# Shaping a helical minibinder against an ABM domain protein

The target was a small bacterial protein containing an ABM domain. Its binding site spanned a helical stretch and the neighboring beta strands, combining hydrophobic and charged side chains.

Target sequence: MNEAIEVVIFKAKAGVSDEQLRTAALAVTPILGKMPGFISREFGISENGRYIDVVHWKDLPSAKAAAEKVMDIPKCGEFFGLIDQNQMQFMHFTKVA

Starting design, a minibinder of 91 residues: NVESSSLSEGEREELREEIEELDNEIGKLIMRLSALKYLLRKAKKEDEASGGGDPGISRAIKKLEKSIAKIEKMKAETKRRLEEAERRLRQ

The two are predicted to dock like this:
Amino acid sequence: MNEAIEVVIFKAKAGVSDEQLRTAALAVTPILGKMPGFISREFGISENGRYIDVVHWKDLPSAKAAAEKVMDIPKCGEFFGLIDQNQMQFMHFTKVA
Amino acid sequence: NVESSSLSEGEREELREEIEELDNEIGKLIMRLSALKYLLRKAKKEDEASGGGDPGISRAIKKLEKSIAKIEKMKAETKRRLEEAERRLRQ
Repeated sequence: MNEAIEVVIFKAKAGVSDEQLRTAALAVTPILGKMPGFISREFGISENGRYIDVVHWKDLPSAKAAAEKVMDIPKCGEFFGLIDQNQMQFMHFTKVA
Repeated sequence: NVESSSLSEGEREELREEIEELDNEIGKLIMRLSALKYLLRKAKKEDEASGGGDPGISRAIKKLEKSIAKIEKMKAETKRRLEEAERRLRQ
């Protein structure tokens, strides 16, 4: 199985500061680090305040299993609650290089 | 029954696009559920701390529970459609 790359691109909800968003996002990393198949995470922001969250997983089943588990983890829900769900893109990719 | 091997390449491409769209939708539904479940957990703790007497908190909990149930139903239906599309692609 090839690595899976999970990408979320989003804007924060109105009234959420960059510091609040960054702090909530960083709290999620150690939680993901305990999930089977986690490889790495990169979290970025554009000049226009659009965020990108890139997570590398051993394979797609690992990424999907982790998503089901994080759904009930408070710090993950806190982070996702800061995201404007109407300005969010979610995709999985297969790492090819 | 071996009709599963008779899909045209055009039909296979349509299924691949549908599978990708359904898979991405499930991911977004999971993120929505995660946010709602956090809010519900927080609201329930606030309700407990107030002794359960605040009708505003009680209404918020009820609304969150209804929203969660609706999104869980959407996620289950989307997952069924994904599994069906994947099954058809293997035919």

Every structure and binding outcome described here was computed, and none was measured.

The binder laid its first helix across the site, facing target strand residues V8, M88, F90, M91 and H92, helical residues from K64 to G81, and loop residue Q85. Its second helix added a salt bridge from binder K75 to target E68. Each variant carried mutations in the binder and was compared with the current lead, the best design up to that point, which was initially the starting design.

## Along the binder's first helix

The first variant combined G27K, I30Y and A35M. Binder G27 had grazed target F90, I30 had rested against target A67 and M71, and A35 against target F80. Applied to this binder, the set was predicted to be highly detrimental to binding. K27 reached target F90 and hydrogen-bonded to H92, Y30 added target E68, and M35 shifted to target G81, while contacts with target V8, Q85 and M91 disappeared. Three larger side chains may have kept the helix from settling closely.

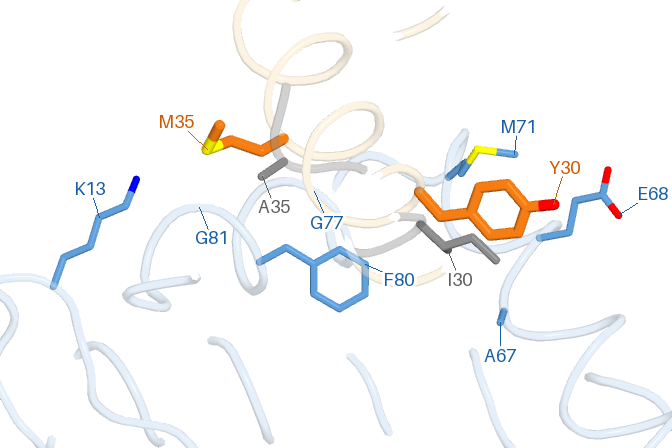
The I30Y and A35M mutations near target A67, E68, M71, F80 and G81, with old side chains in gray, new ones in orange and target residues in blue. Dashes in these pictures mark polar contacts in a single prediction; the text follows the consensus of the predictions, so the two can differ.

Next came D23E, R32K and L33N. Binder D23 had formed a salt bridge with target K64 and a hydrogen bond to H92, while R32 had lain against target Q85 and L33 against target M71. This variant was predicted to bind less strongly than the current lead. E23 kept the salt bridge but lost H92, and K32 and N33 only brushed their partners. New hydrogen bonds to the target backbone apparently did not offset the looser packing, which extended to target F90.

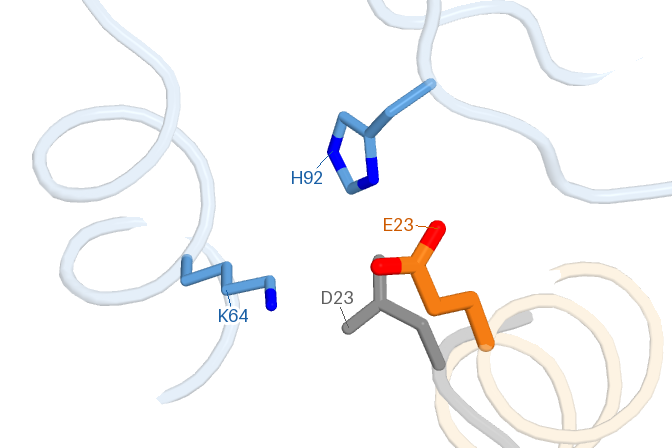
The D23E mutation beside target K64 and H92.

Another variant joined D23H, N24T and K28R. Binder D23 had linked target K64 and H92, N24 had contacted target F90 and M91, and K28 had lain along target M88 and F90. When these mutations were introduced, predicted binding declined. H23 merely leaned on target K64, while T24 and R28 hydrogen-bonded to the backbone of target F90 and M88, respectively. Losing both polar links at position 23 and some strand packing may have outweighed those bonds.

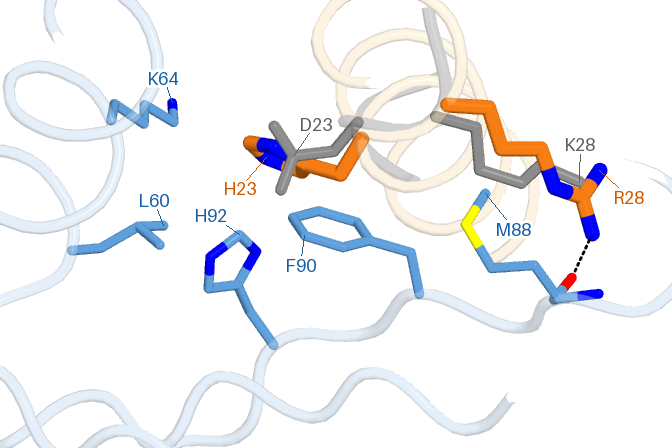
The K28R and D23H mutations with target K64, M88, F90 and H92.

G27F, I30H and S34I were then tried together. Binder G27 had sat near target F90, and I30 against target A67 and M71. Binder S34 had nestled against target M71 and F80, hydrogen-bonding to the backbone of G77. Per the model, the combination probably impaired recognition of the target severely. F27 and H30 touched more of the target, but I34 could not keep the hydrogen bond, and binder K37 and R41 lost their polar links to target D72. Added bulk on this face of the helix was again a plausible cause.

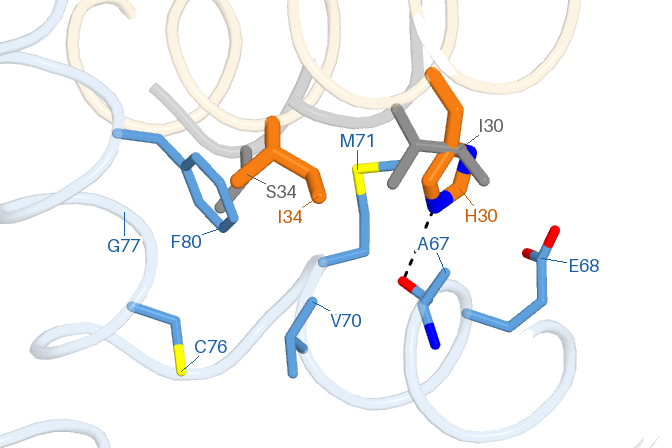
The S34I and I30H mutations among target A67, E68, M71, G77 and F80.

## The hydrophobic center and its surroundings

The following variant carried M31K, R32K and S34R. Binder M31 had sat among target V8, F80, M88 and F90, with R32 at target Q85 and S34 beside target M71, G77 and F80. These changes were predicted to be very damaging to binding. The complex could not be modelled with confidence, so no new contacts could be assigned. Placing positive charges at 31 and 34, against largely nonpolar surface, would be expected to cost much, because charged groups must shed water to be buried.

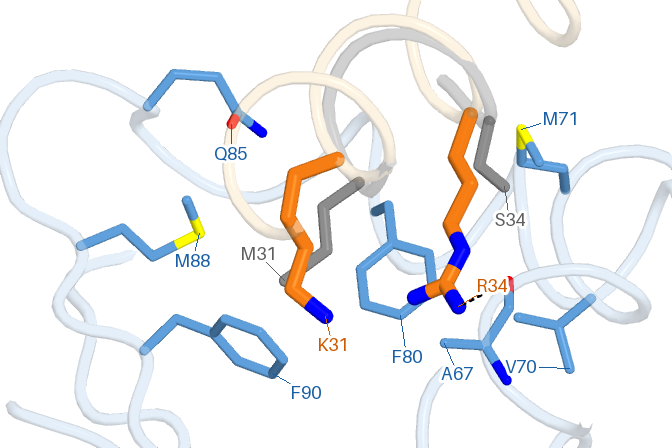
The M31K and S34R mutations, shown with target M71, F80, M88 and F90.

M31I alone changed the methionine that touched target V8, F80, M88 and F90. The variant was predicted to bind more strongly than the current lead, and it took over that role. I31 met the same target residues, while binder K28 lost target F90 and R41 lost its hydrogen bond to the backbone of target D72. The contacts therefore did not explain the gain, although the less flexible isoleucine may have suited the patch better.

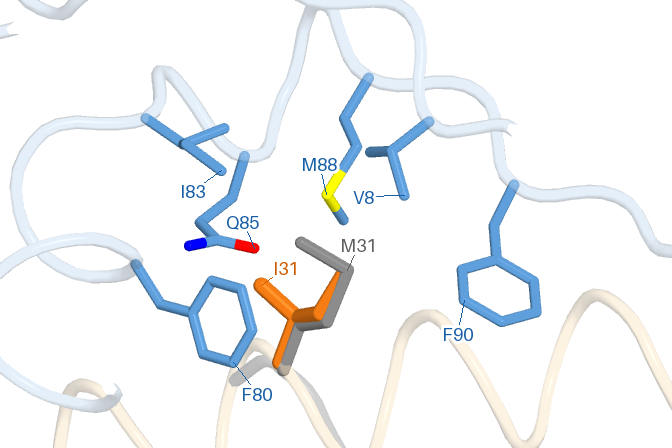
The M31I mutation facing target V8, F80, M88 and F90.

On this new background, D23N, R41V and E86D were combined. Binder D23 had engaged target K64 and H92, R41 had rested on target P74, and binder E86 had skimmed target K64. With these mutations, predicted binding held steady, and the lead was retained. N23 hydrogen-bonded to target K64, whereas V41 and D86 found no lasting partner. This suggested that a short, neutral polar residue could serve at 23, and that 41 and 86 contributed little.

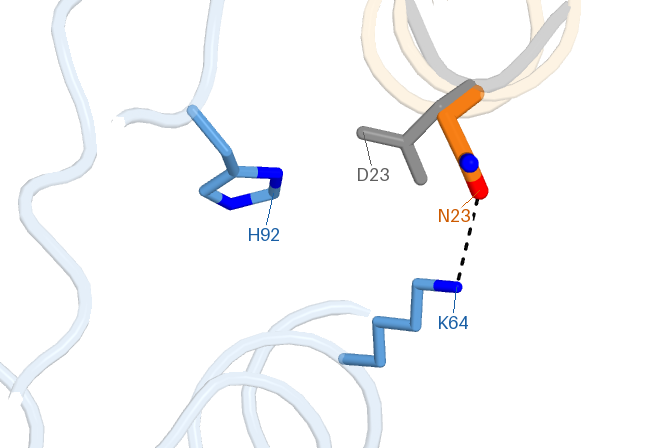
The D23N mutation next to target K64 and H92.

I31L exchanged the isoleucine lying against target V8, F80, M88 and F90 for its isomer. According to the model, this probably impaired recognition. L31 kept target F80, M88 and F90 but no longer reached V8. Since the two residues are alike in size and hydrophobicity, the likely difference was shape: leucine branches one carbon farther from the backbone and may have fitted less comfortably.

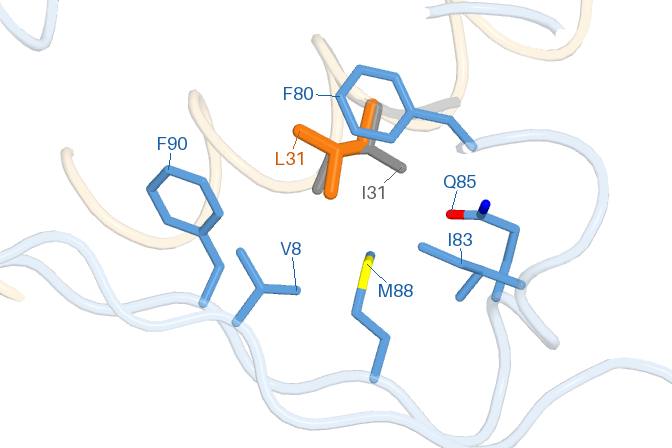
The I31L mutation amid target V8, F80, M88 and F90.

K28I replaced a lysine that, in the current lead, touched target M88. The mutation was predicted to be neutral for binding and was not adopted at this point. I28 contacted both target M88 and F90. Lysine's hydrocarbon stem had probably supplied comparable packing already, with its charge mattering little.

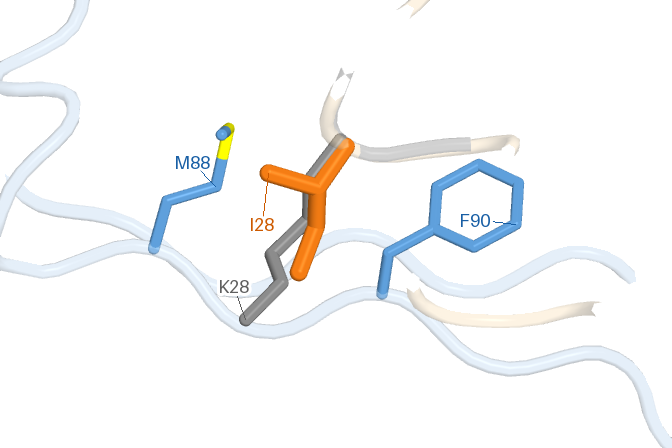
The K28I mutation alongside target M88 and F90.

## The target's helices and strand edge

R32A, L33F and S34G came next. Binder R32 had touched target Q85 and L33 target M71, while S34 had contacted target M71 and F80 and hydrogen-bonded to the backbone of V70 and G77. The variant was predicted to bind about as strongly as the current lead, which stayed in place. F33 still met target M71, but A32 and G34 made only glancing contacts. The salt bridge to target K64 passed from binder D23 to binder E86. Neither the arginine nor the serine's hydrogen bonds appeared essential.

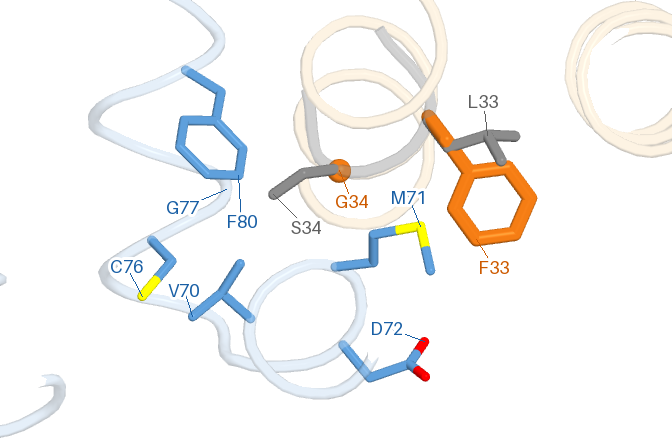
The S34G and L33F mutations near target V70, M71, G77 and F80.

A further variant brought together D23E, N24S and Y38R. Binder D23 had bridged target K64 and H92, N24 had met target F90 and M91, and Y38 had covered target P74, G77 and E78. Once these were introduced, predicted binding fell sharply. E23 held target H92 and touched M91 but lost K64, S24 only skimmed the strand, and R38 made no stable contact. Losing the aromatic ring over target P74 and G77 was a plausible contributor, though the accompanying mutations could have shared the responsibility.

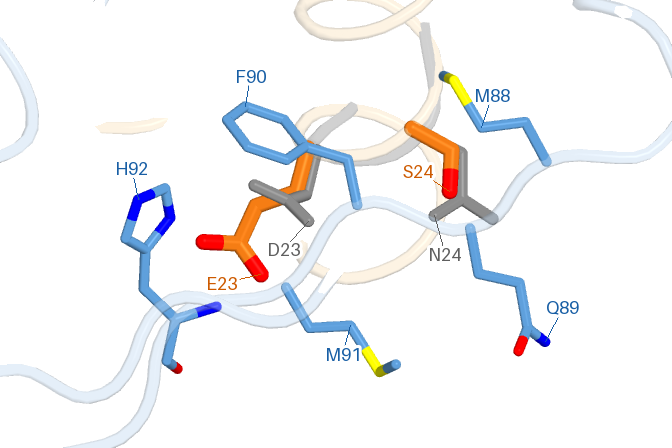
The D23E and N24S mutations by target M88 through H92, with the old binder superimposed on the new pose.

K37Y changed the lysine that formed a salt bridge with target D72. In the model, recognition probably remained intact, and the lead was unchanged. Y37 brushed target M71, while binder R41 moved from target P74 to D72 and the backbone of M71. The salt bridge may have been worth little, as is common where water competes for the charges.

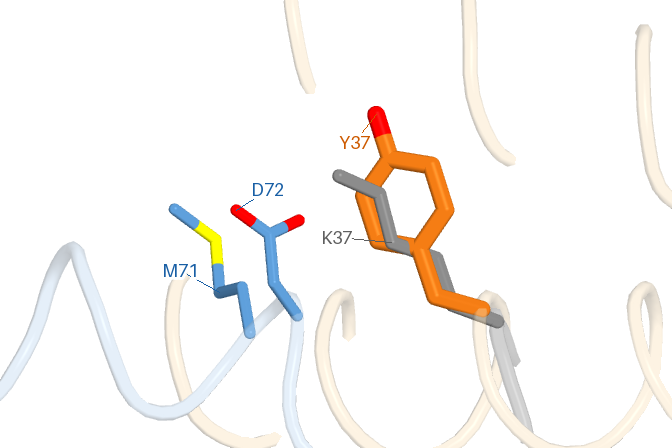
The K37Y mutation beside target M71 and D72.

N24G, K28I and S34G were then applied together. Binder N24 had contacted target F90 and M91, K28 target M88, and S34 target V70, M71, G77 and F80. This set was predicted to be beneficial for binding, and it became the current lead. I28 stayed against target M88, both glycines touched the target only lightly, and binder I31 lost target V8. No added contact accounted for the gain, though removing polar side chains may have eased the helix's approach to a nonpolar surface. K28I had been neutral alone and S34G had appeared in a neutral set, so no single mutation could take the credit.

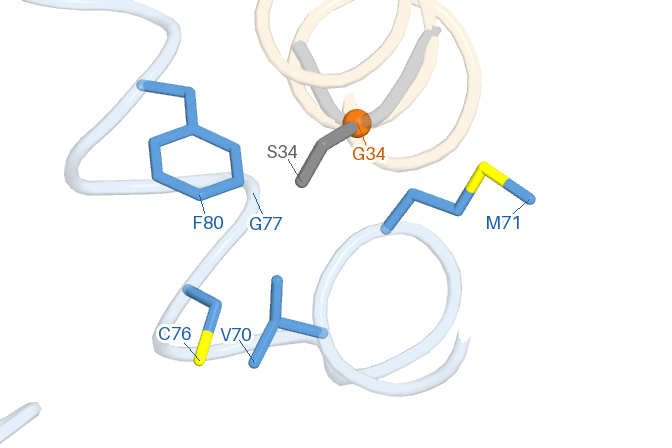
The S34G mutation opposite target V70, M71, G77 and F80.

## The middle of the binding helix

I31A shortened the side chain that now contacted target F80, M88 and F90. The variant was predicted to bind about as well as the current lead, so isoleucine stayed. A31 retained target F80 and M88 but lost F90. With glycines at 24 and 34, filling this space was apparently not essential. Leucine's earlier decline thus more likely reflected an awkward fit than the missing contact with target V8.

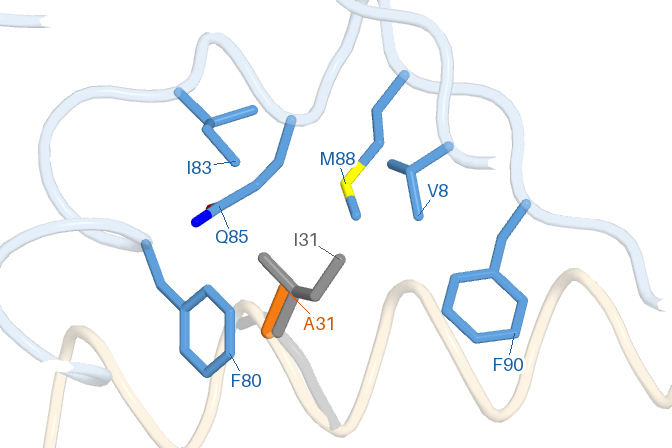
The I31A mutation, with target V8, F80, M88 and F90.

K37F replaced the binder's salt-bridge partner for target D72 with a nonpolar ring. On its introduction, predicted binding held level, and the mutation was not carried forward. F37 lay against target M71. As with tyrosine, the result suggested that this position did not need a charge.

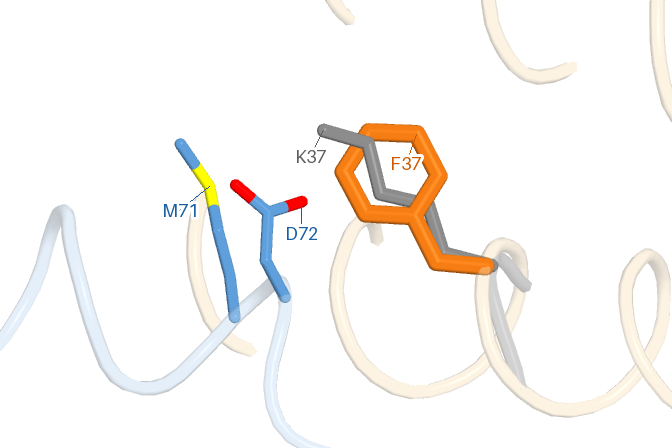
The K37F mutation near target M71 and D72.

G27A, I31H and L33F were also combined. Binder G27 had grazed target F90, I31 had met target F80, M88 and F90, and L33 had touched target M71. By the model's estimate, the set probably weakened recognition greatly. A27 pressed against target F90, H31 and F33 kept their predecessors' partners, and binder D23 lost its hydrogen bond to target H92. L33F had been tolerated in an earlier set, so suspicion fell on a polar ring in the hydrophobic center, crowding at 27, or both.

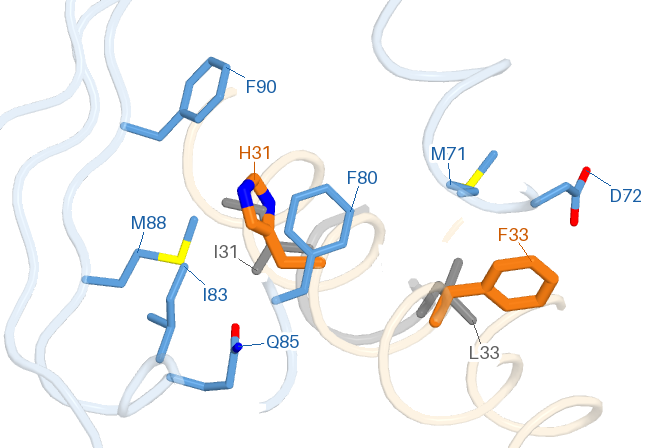
The I31H and L33F mutations with target M71, F80, M88 and F90.

## What the target wanted from a binder

The best design overall carried N24G, K28I, M31I and S34G. It was predicted to bind better than the starting design, with a confidently modelled interface.

Final design: NVESSSLSEGEREELREEIEELDGEIGILIIRLGALKYLLRKAKKEDEASGGGDPGISRAIKKLEKSIAKIEKMKAETKRRLEEAERRLRQ

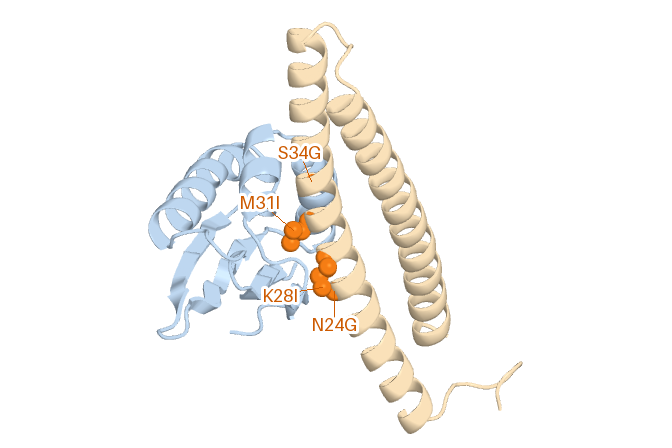
The whole final complex, with the target in pale blue, the binder in pale orange and side chains that differ from the start as orange spheres.

The predictions favored a close-lying helix with a nonpolar center. Binder position 31, facing target F80, M88 and F90, did well with isoleucine and tolerated alanine in the best design. Leucine was less suitable, and lysine and histidine appeared only in much poorer combinations. Around it, I28 met target M88, I30 and L33 met target M71, and A35 met target F80. Small residues were favored at 24, 27 and 34, all glycine in the best design. Every variant that enlarged 27 or 34 fared far worse, although each carried other mutations too.

Toward the ends of the interface, the predictions supported a short polar residue, aspartate or asparagine, at binder position 23 near target K64, and keeping Y38 over target P74 and G77. Both preferences rested on combined mutations. Binder positions 32, 37 and 41 appeared more permissive. The changes to avoid were added bulk on the close-fitting face and charged or polar groups in the hydrophobic center, since extra contacts and hydrogen bonds did not by themselves bring better predicted binding.